# Reshaping a minibinder against a fig ubiquitin-like domain

The starting design is a 64-residue minibinder that rests a helix and the edge of a β-sheet against its target, a ubiquitin-like domain-containing protein from the fig, Ficus carica. The target sequence may be just one domain of that protein.

Target: MDINDTVLKLKERILEADTGLVSSSLTWSKLTVRYKGQELEDSRRLREYEVSEDSEMEVRVRKVKRMNVFVQSKCETKKIPVWVNPSDNVEVLKPLLKKMNEEYDFPLPPEYFFIHKQDVMDNDKSFRWNRVAQGDIIDVFPGSVISG

Starting design: SNEEEEEEEEFEFTISEDQLLLFLALVLKRAEENDDDDIEFRIRFFKLKGGRWRARFTIIRSRN

Folding the sequences together gives this model.
């Protein structure tokens, strides 16, 4: 382990250690490096976290089983397939939809919220917490959710 | 709310650096093959004198 390497370089060395056949299907498995209870950022070097060559480190591997969900605008009958990590917060859809609006003219209201099986989704919670399952439809409705 | 985590298996061993890297790669491969999306693998490791490494491998299951 070279403390002058970035965390990304360390992750790359691990992925390259197996011969050949596996790496193409692991692109979205979450490989995280931690030190003293802190997750280390890919772009930073190990020495920036005061890691020494003798330090105890932890690698966590969580299989991110992606699920396919379909995002549907209320004004459209067509569905857009999206692959998501069930453990991600629903809010990760927002940058994706913004990109699709800007690059592919996907209709997107200026303010919108998500509906799943007749319930307003909590964007600060995961797809799993919102009970989203493989193949489910998430509807995009215009407007804002007002509490109070 | 936090999901409850269950530690199911724990293994500890002493190996060379090359074997540690290979072990980590094999853990990634097994994670890919596992159908259960709530399994997490954790490998804690540190270097011993003489160029060997101590590693502790733990399997964690999260339940919905």
């Amino acid at each position: 382990m070279d403390i002058n390497d970035t965390v990304l370089k360390l992750k790359e060395r691990i992925l390259e250690a197996d011969t050949g056949l596996v790496s193409s299907s692991l692109t979205w498995s979450k490989l995280t490096v931690r030190y003293k209870g802190q997750e280390l950022e890919d772009s930073r070097r190990l020495r920036e976290y005061e890691v020494s060559e003798d330090s105890e480190m932890e690698v966590r591997v969580r299989k991110v089983k992606r699920m396919n969900v379909f995002v549907q605008s209320k004004c459209e009958t067509k569905k857009i397939p999206v692959w998501v990590n069930p453990s991600d917060n629903v809010e990760v859809l927002k940058p994706l939809l913004k990109k699709m609006n800007e690059e592919y003219d996907f209709p997107l209201p200026p303010e919108y919220f998500f509906i799943h099986k007749q319930d307003v989704m909590d964007n600060d919670k995961s797809f799993r917490w919102n009970r989203v399952a493989q193949g489910d439809i998430i509807d995009v409705f215009p407007g804002s959710v007002i509490s109070g | 709310s936090n999901e409850e985590e269950e530690e199911e298996e724990e293994f500890e061993f002493t190996i060379s650096e090359d074997q540690l890297l290979l072990f980590l790669a094999l853990v990634l491969k097994r994670a890919e093959e596992n159908d259960d999306d709530d399994i997490e693998f954790r490998i804690r490791f540190f270097k011993l004198k003489g160029g060997r490494w101590r590693a502790r491998f733990t399997i964690i299951r999260s339940r919905n």

The binder's second strand pairs with the target, backbone to backbone: Phe41, Ile43 and Phe45 hydrogen-bond to target Val61, Val59 and Met57. Alongside, the binder's helix covers a hydrophobic patch that includes target Ile14, Leu15 and Val61. Residues belong to the binder unless marked as the target's.

Every structure and outcome here reflects how a predictive model sees the interface, and none was measured in a lab.

## The helix and the paired strand

Step 1 combines Ala31→Val in the helix with Ser62→Tyr in the third strand. Ala31 only grazes target Val61 and Lys63, and Ser62 has no lasting contact. The pair comes out ahead in the prediction and is kept. Val31 now sits firmly against those residues, while Tyr62 reaches target Arg62. Either larger side chain may help by filling empty space.

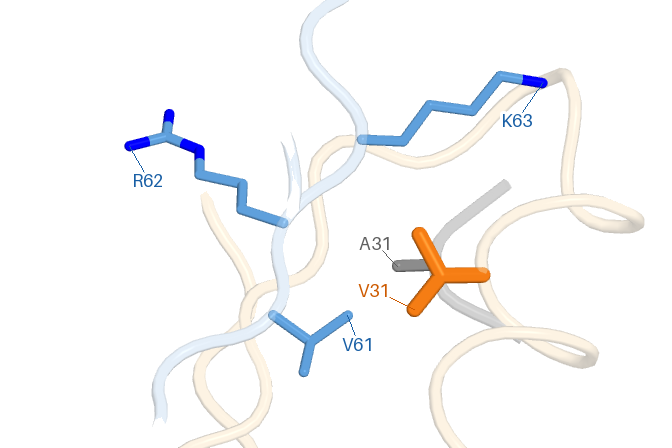
Ala31→Val beside target Val61, Arg62 and Lys63, with the old side chain gray, the new one orange and target residues blue. Throughout, dashed lines are the polar contacts of just the one model drawn; the text goes by what most predictions agree on, which may be fewer bonds.

Step 2 makes Glu17→Val, Val27→Thr and Phe46→Trp. In the helix, Glu17 forms a salt bridge with target Arg13 and a hydrogen bond to the backbone of target Met1, and Val27 touches target Val61. On the strand, Phe46 meets target Glu56. The set is predicted to be harmful and is dropped. Trp46 keeps its neighbor, but Val17 and Thr27 lose theirs, which probably explains the setback.

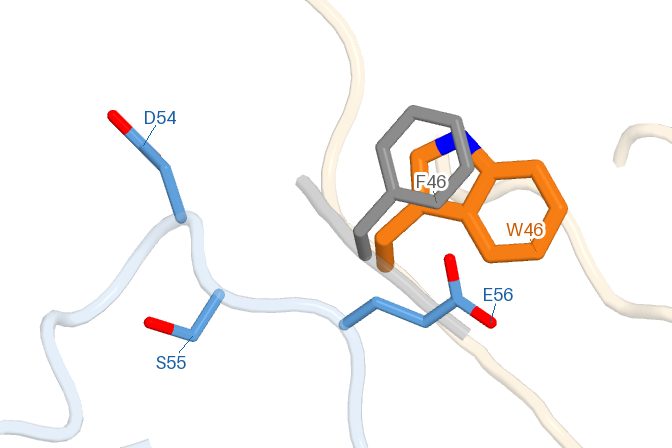
Phe46→Trp near target Asp54, Ser55 and Glu56.

Step 3 tries Val31→Trp, against target Val61 and Lys63, and Ile43→Lys, where the backbone pairs with target Val59. This variant falls far behind in the prediction, with no reliable placement on the target. Tryptophan may be too bulky here, or lysine's charge may sit badly among hydrophobic neighbors.

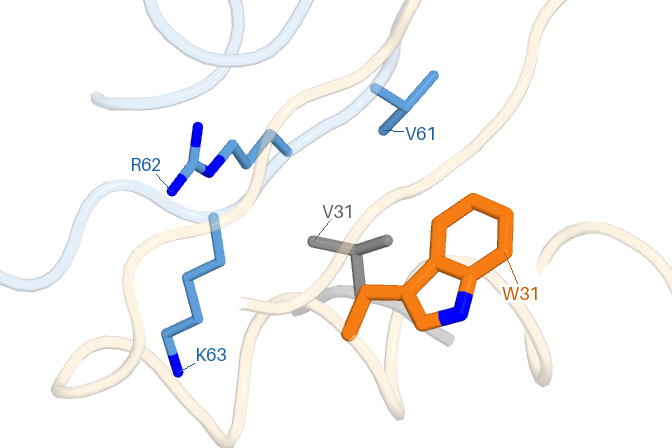
Val31→Trp, laid onto the earlier design's pose, with target Val61, Arg62 and Lys63.

Step 4 brings together Lys29→Leu, Ile43→Lys and Arg44→Asn. Lys29 leans from the helix onto target Leu21, Ile43 pairs with target Val59, and Arg44 lies over target Glu56 and Glu58. The edits are predicted to be very harmful, and the binder's position becomes uncertain. Lys43 is again a suspect, though removing positive charge beside the target's glutamates could also matter.

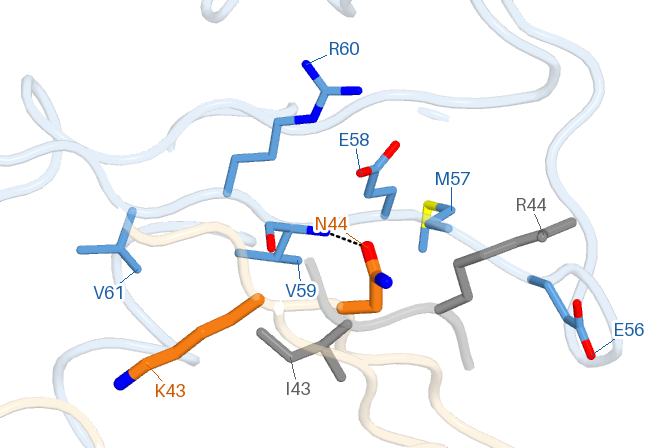
Ile43→Lys and Arg44→Asn along the target stretch from Glu56 to Val61.

## Around the loop after the helix

In step 5, Glu32→Lys replaces a helix residue that has formed a salt bridge with target Lys30 since step 1, and Asp36→Gly replaces a loop residue that brushes target Lys65. The result lands far behind in the prediction, without a dependable bound arrangement. Repulsion between the lysines is a plausible cause, as is a loop loosened by glycine.

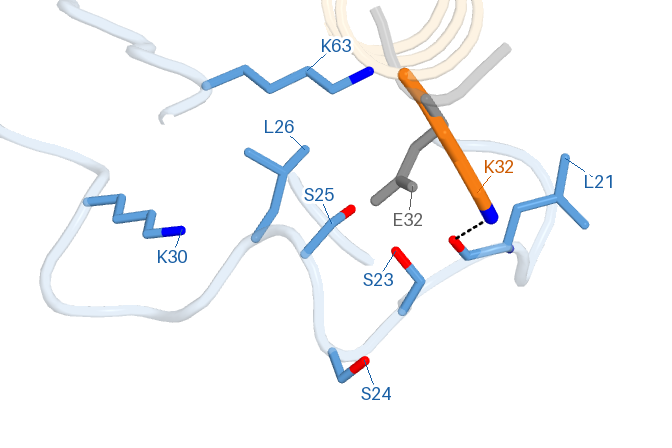
Glu32→Lys with nearby target residues, including Leu26, Lys30 and Lys63.

Step 6 pairs Asp35→Lys with Phe46→Arg. Asp35 makes a salt bridge from the loop to target Lys63, and Phe46 rests on target Glu56. The change is predicted to be harmless but no gain, so the step 1 design remains the best so far. Lys35 lets go of the target and Glu17 loses its hydrogen bond, while Arg46 spreads across target Asp54, Ser55 and Glu56. Gains and losses may cancel, or these contacts may matter little.

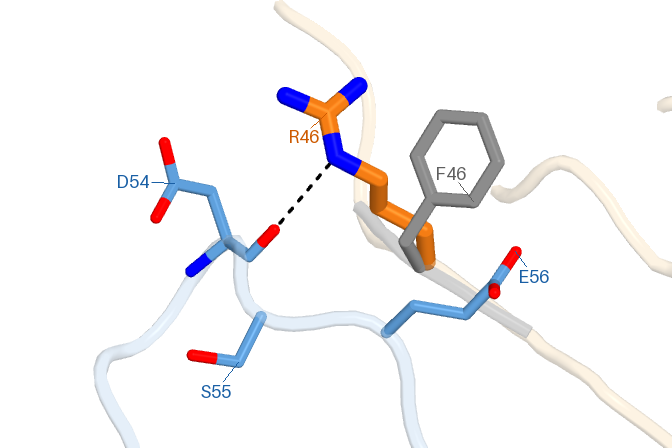
Phe46→Arg alongside target Asp54, Ser55 and Glu56.

## The hydrophobic patch and the sheet beside it

Step 7 edits the helix with Phe23→Leu and Leu28→Val. Phe23 has no consistent partner, whereas Leu28 nestles among target Leu21, Thr27, Leu31 and Val61. The combination is predicted to be helpful and carries forward. Leu23 stays out of contact, and Val28 trades target Thr27 for target Leu15. Valine may fit this hydrophobic cluster better, though an indirect effect from position 23 is possible.

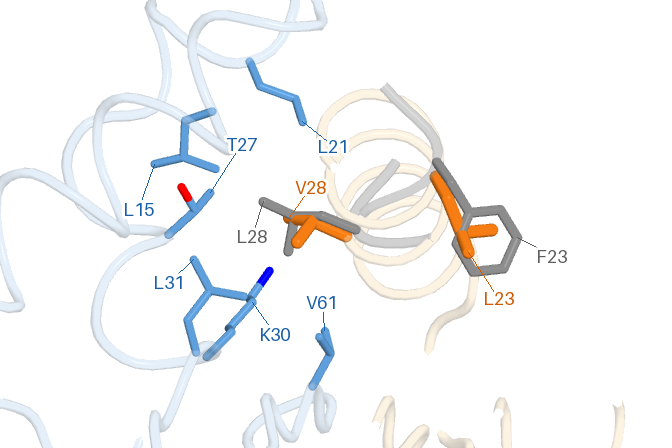
Leu28→Val and Phe23→Leu, with target residues including Leu15, Leu21, Leu31 and Val61.

Step 8 introduces Leu21→Lys and Glu40→Ser. The binder's Leu21 presses from the helix onto target Ile14, and Glu40 lies against target Arg60 and Arg62. The variant comes out far behind in the prediction, and no convincing complex emerges. Likely costs are a charge placed on the hydrophobic patch and an acid removed from beside the target's arginines.

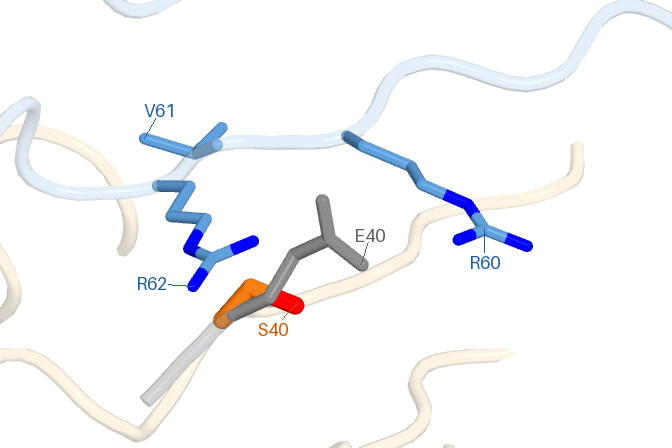
Glu40→Ser opposite target Arg60, Val61 and Arg62.

Step 9 makes Arg42→Tyr and Tyr62→Phe in the sheet. Arg42 touches target Glu58 and, despite their like charges, target Arg60; Tyr62 touches target Arg62. Together the edits are predicted to be very harmful. Tyr42 retains only target Arg60, Phe62 disengages, and Glu40 slips off target Arg60. The lost contacts seem to outweigh any relief from repulsion.

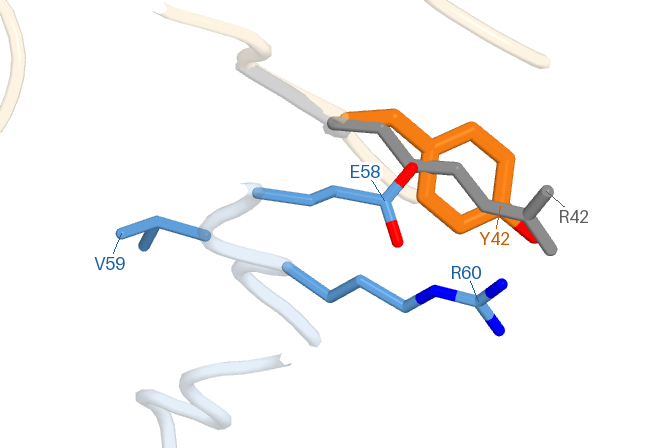
Arg42→Tyr across from target Glu58, Val59 and Arg60.

Step 10 is a single edit, Leu21→Phe, at the helix position touching target Ile14. It comes out ahead in the prediction and joins the best design so far. The ring keeps that contact and extends to target Leu10 and Arg13. The credit belongs to this edit alone, probably because phenylalanine covers more of the target's helix.

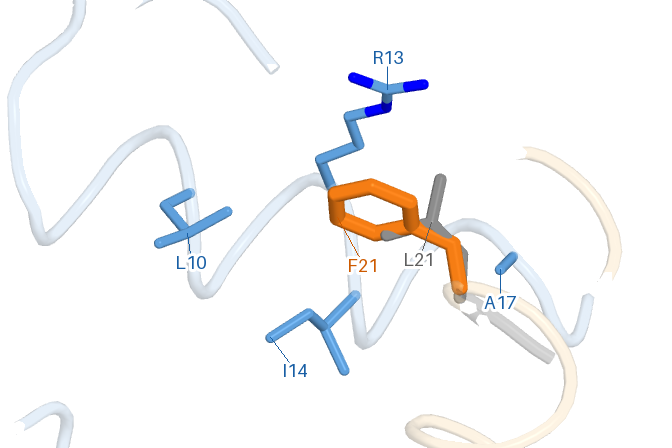
Leu21→Phe with target Leu10, Arg13, Ile14 and Ala17.

Step 11 tests Ala25→Glu with Phe45→Gln. Ala25 sits against target Ala17 and Asp18, while Phe45 covers target Met1, Met57 and Val59. The prediction puts this variant far behind and cannot place it with confidence. Glutamate may crowd the target's helix or repel its Asp18, and glutamine is probably a poor substitute for a ring among hydrophobic side chains.

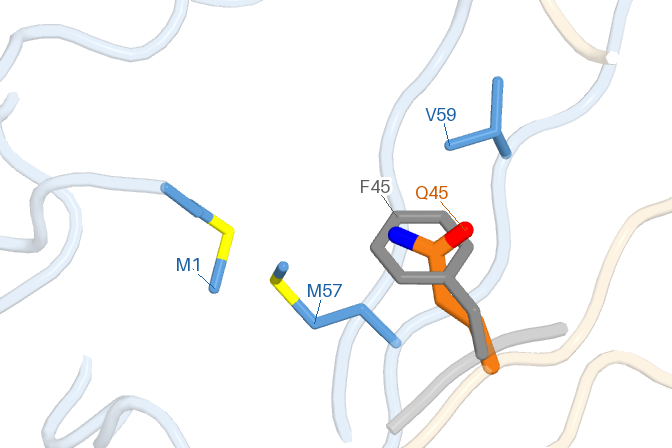
Phe45→Gln next to target Met1, Met57 and Val59.

## The flanks and ends of the helix

Step 12 combines Leu22→Arg, Val27→Gln and Asn34→Gln. Leu22 skims target Ala17, Val27 contacts target Val61, and loop residue Asn34 makes a backbone hydrogen bond to target Lys63. The set is predicted to be helpful, and all three edits are kept. Their own contacts are unchanged and do not explain the gain. It may be indirect, since Lys29 now rests on target Asp18 and Glu32's salt bridge to target Lys30, which had lapsed, returns.

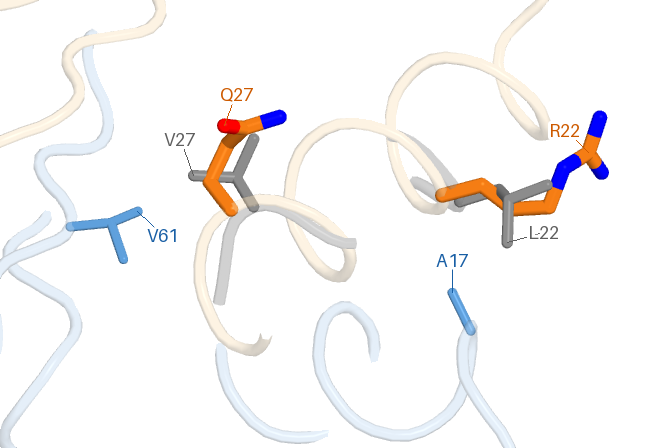
Val27→Gln and Leu22→Arg, shown with target Ala17 and Val61.

Step 13 tries Arg22→Ile, at the light contact with target Ala17, and Ile43→Met, opposite target Val59. The pair comes out behind in the prediction. Both positions keep their contacts, but Lys29 loses its hold on target Asp18 and Leu21, including a salt bridge to the aspartate. A small shift of the helix could be responsible.

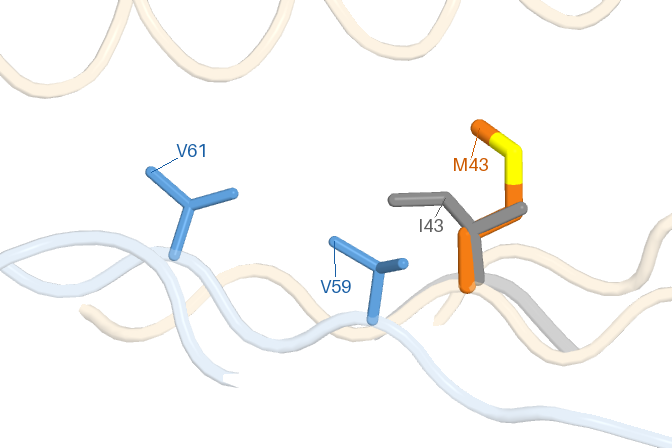
Ile43→Met near target Val59 and Val61.

Step 14 makes Glu17→Arg, Arg42→Phe and Phe45→Gln. Glu17 engages target Met1 and Arg13, Arg42 spans target Glu58 and Arg60, and Phe45 lies on target Met1, Met57 and Val59. This is predicted to be very harmful, leaving no trustworthy docking position. Gln45 is a suspect shared with step 11, but Arg17 could also repel target Arg13.

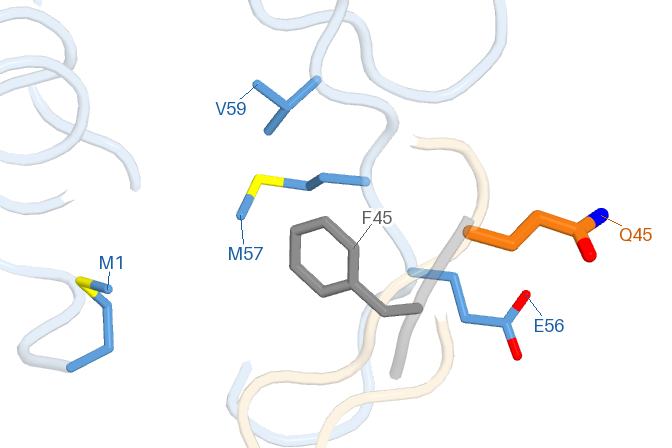
Phe45→Gln amid target Met1, Glu56, Met57 and Val59.

In step 15, Glu17→Phe and Glu32→Met replace the helix's salt-bridge partners for target Arg13 and Lys30. The design ends up far behind in the prediction. Phe17 still touches target Met1 and Arg13, and Met32 finds target Leu26 and Lys63, yet Leu24, Gln27 and Val28 each lose some packing. The glutamates may help align the middle of the helix over the hydrophobic patch.

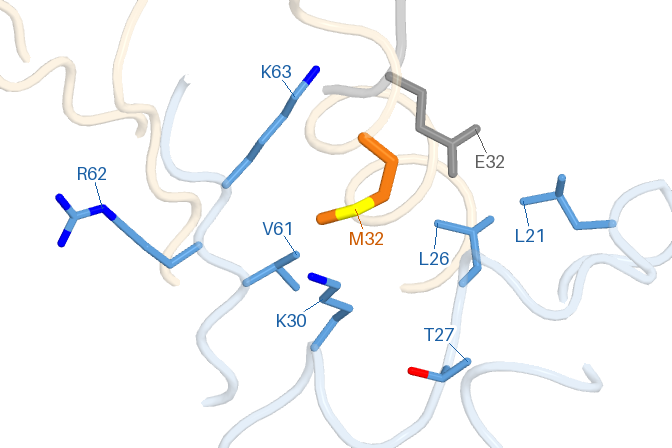
Glu32→Met with surrounding target residues, including Leu26, Lys30 and Lys63.

## Along the target's pairing strand

Step 16 groups Arg22→Gln, Val28→Ala and Phe41→Ile. Arg22 grazes target Ala17, Val28 fits among target Leu15, Leu21, Leu31 and Val61, and Phe41 pairs with target Val61. The edits are predicted to be harmful. Strand pairing survives, but Ala28 hardly reaches its neighbors and Lys29 parts from target Asp18. Alanine is probably too small for this site.

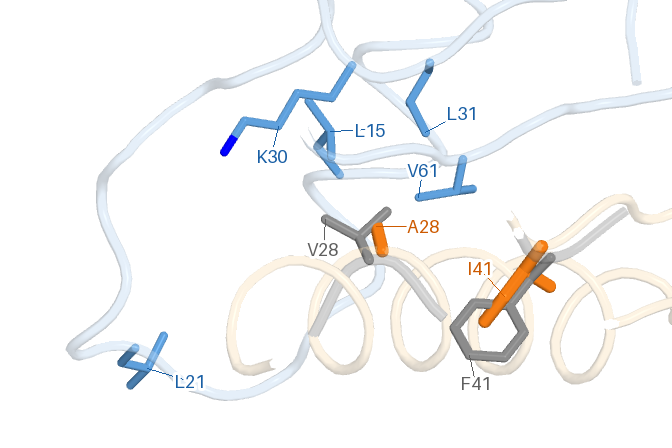
Val28→Ala and Phe41→Ile with target Leu15, Leu21, Lys30, Leu31 and Val61.

Step 17 applies Phe41→Trp and Ile43→Tyr, where the backbone bonds to target Val61 and Val59, plus Tyr62→Thr at the contact with target Arg62. In the prediction, it trails far behind the best design so far. The backbone bonds persist, but Thr62 falls out of contact, and Leu24 and Gln27 lift off the target's valines. The larger side chains may wedge the helix away.

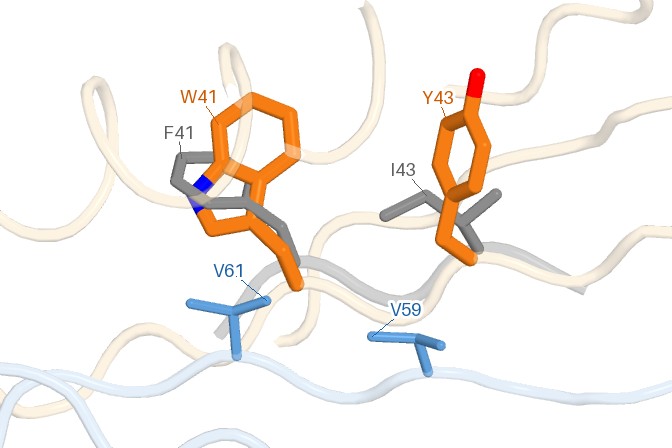
Ile43→Tyr and Phe41→Trp beside target Val59 and Val61.

Step 18 makes Val28→Trp, Val31→Glu and Phe45→Val. Val28 occupies the target's leucine cluster, Val31 lies along target Val61, Arg62 and Lys63, and Phe45 covers target Met1, Met57 and Val59. The trio is predicted to be very harmful, and how it would sit is unclear. Crowding at 28, a buried charge at 31 and a gap at 45 could each contribute.

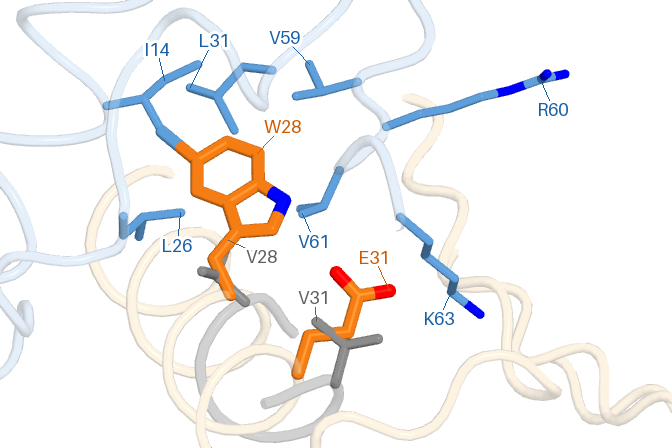
Val28→Trp and Val31→Glu among target residues including Leu31, Val59, Val61 and Lys63.

Step 19 pairs Glu17→Ile with Arg44→Tyr. Glu17 bonds to target Met1 and Arg13, while Arg44 forms a salt bridge with target Glu56 and touches target Glu58. The variant comes out far behind in the prediction. Tyr44 hydrogen-bonds to target Glu58, but Ile17 holds no stable contact. The new bond probably cannot make up for the lost charge pairs.

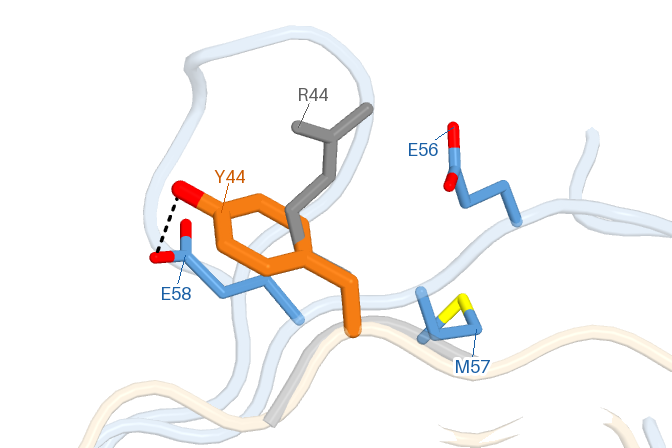
Arg44→Tyr facing target Glu56, Met57 and Glu58.

## The whole interface

The best design overall is the one from step 12, which comes out far ahead of the start and has a confidently predicted interface. It carries Leu21→Phe, Leu22→Arg, Phe23→Leu, Val27→Gln, Leu28→Val, Ala31→Val, Asn34→Gln and Ser62→Tyr.

Final design: SNEEEEEEEEFEFTISEDQLFRLLALQVKRVEEQDDDDIEFRIRFFKLKGGRWRARFTIIRYRN

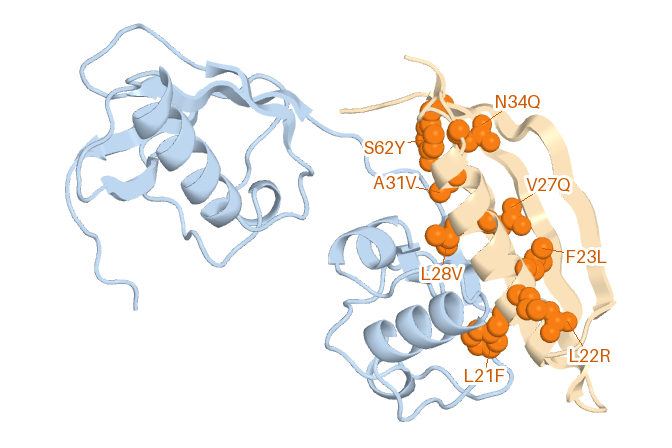
The whole final complex, with the target pale blue, the binder pale orange and side chains that differ from the start as orange spheres.

The predictions favor a binder that pairs a strand with target Met57, Val59 and Val61 and covers the adjoining patch with well-sized hydrophobic side chains. That means an aromatic ring at 21 against the target's helix, valines at 28 and 31, and phenylalanine at 45 over the target's methionines, with Leu24, Phe41 and Ile43 retained. Only Phe21 was tested alone, so the other preferences are inferred from combined edits.

Around that core, the predictions favor complementary charges: Glu17 for target Arg13, Lys29 for target Asp18, Glu32 for target Lys30, and arginines at 42 and 44 by target Glu58 and Glu56. Glu40 and Tyr62 appear to suit target Arg62, while positions 35 and 46 seem more tolerant.

Backbone pairing alone is not enough, since it survives in several variants that fall behind. The predictions argue against combinations that put charged or polar residues at 21, 31, 43 or 45, force large rings into 28, 31 or 43, shrink 28 to alanine, or strip the helix of its glutamates at 17 and 32.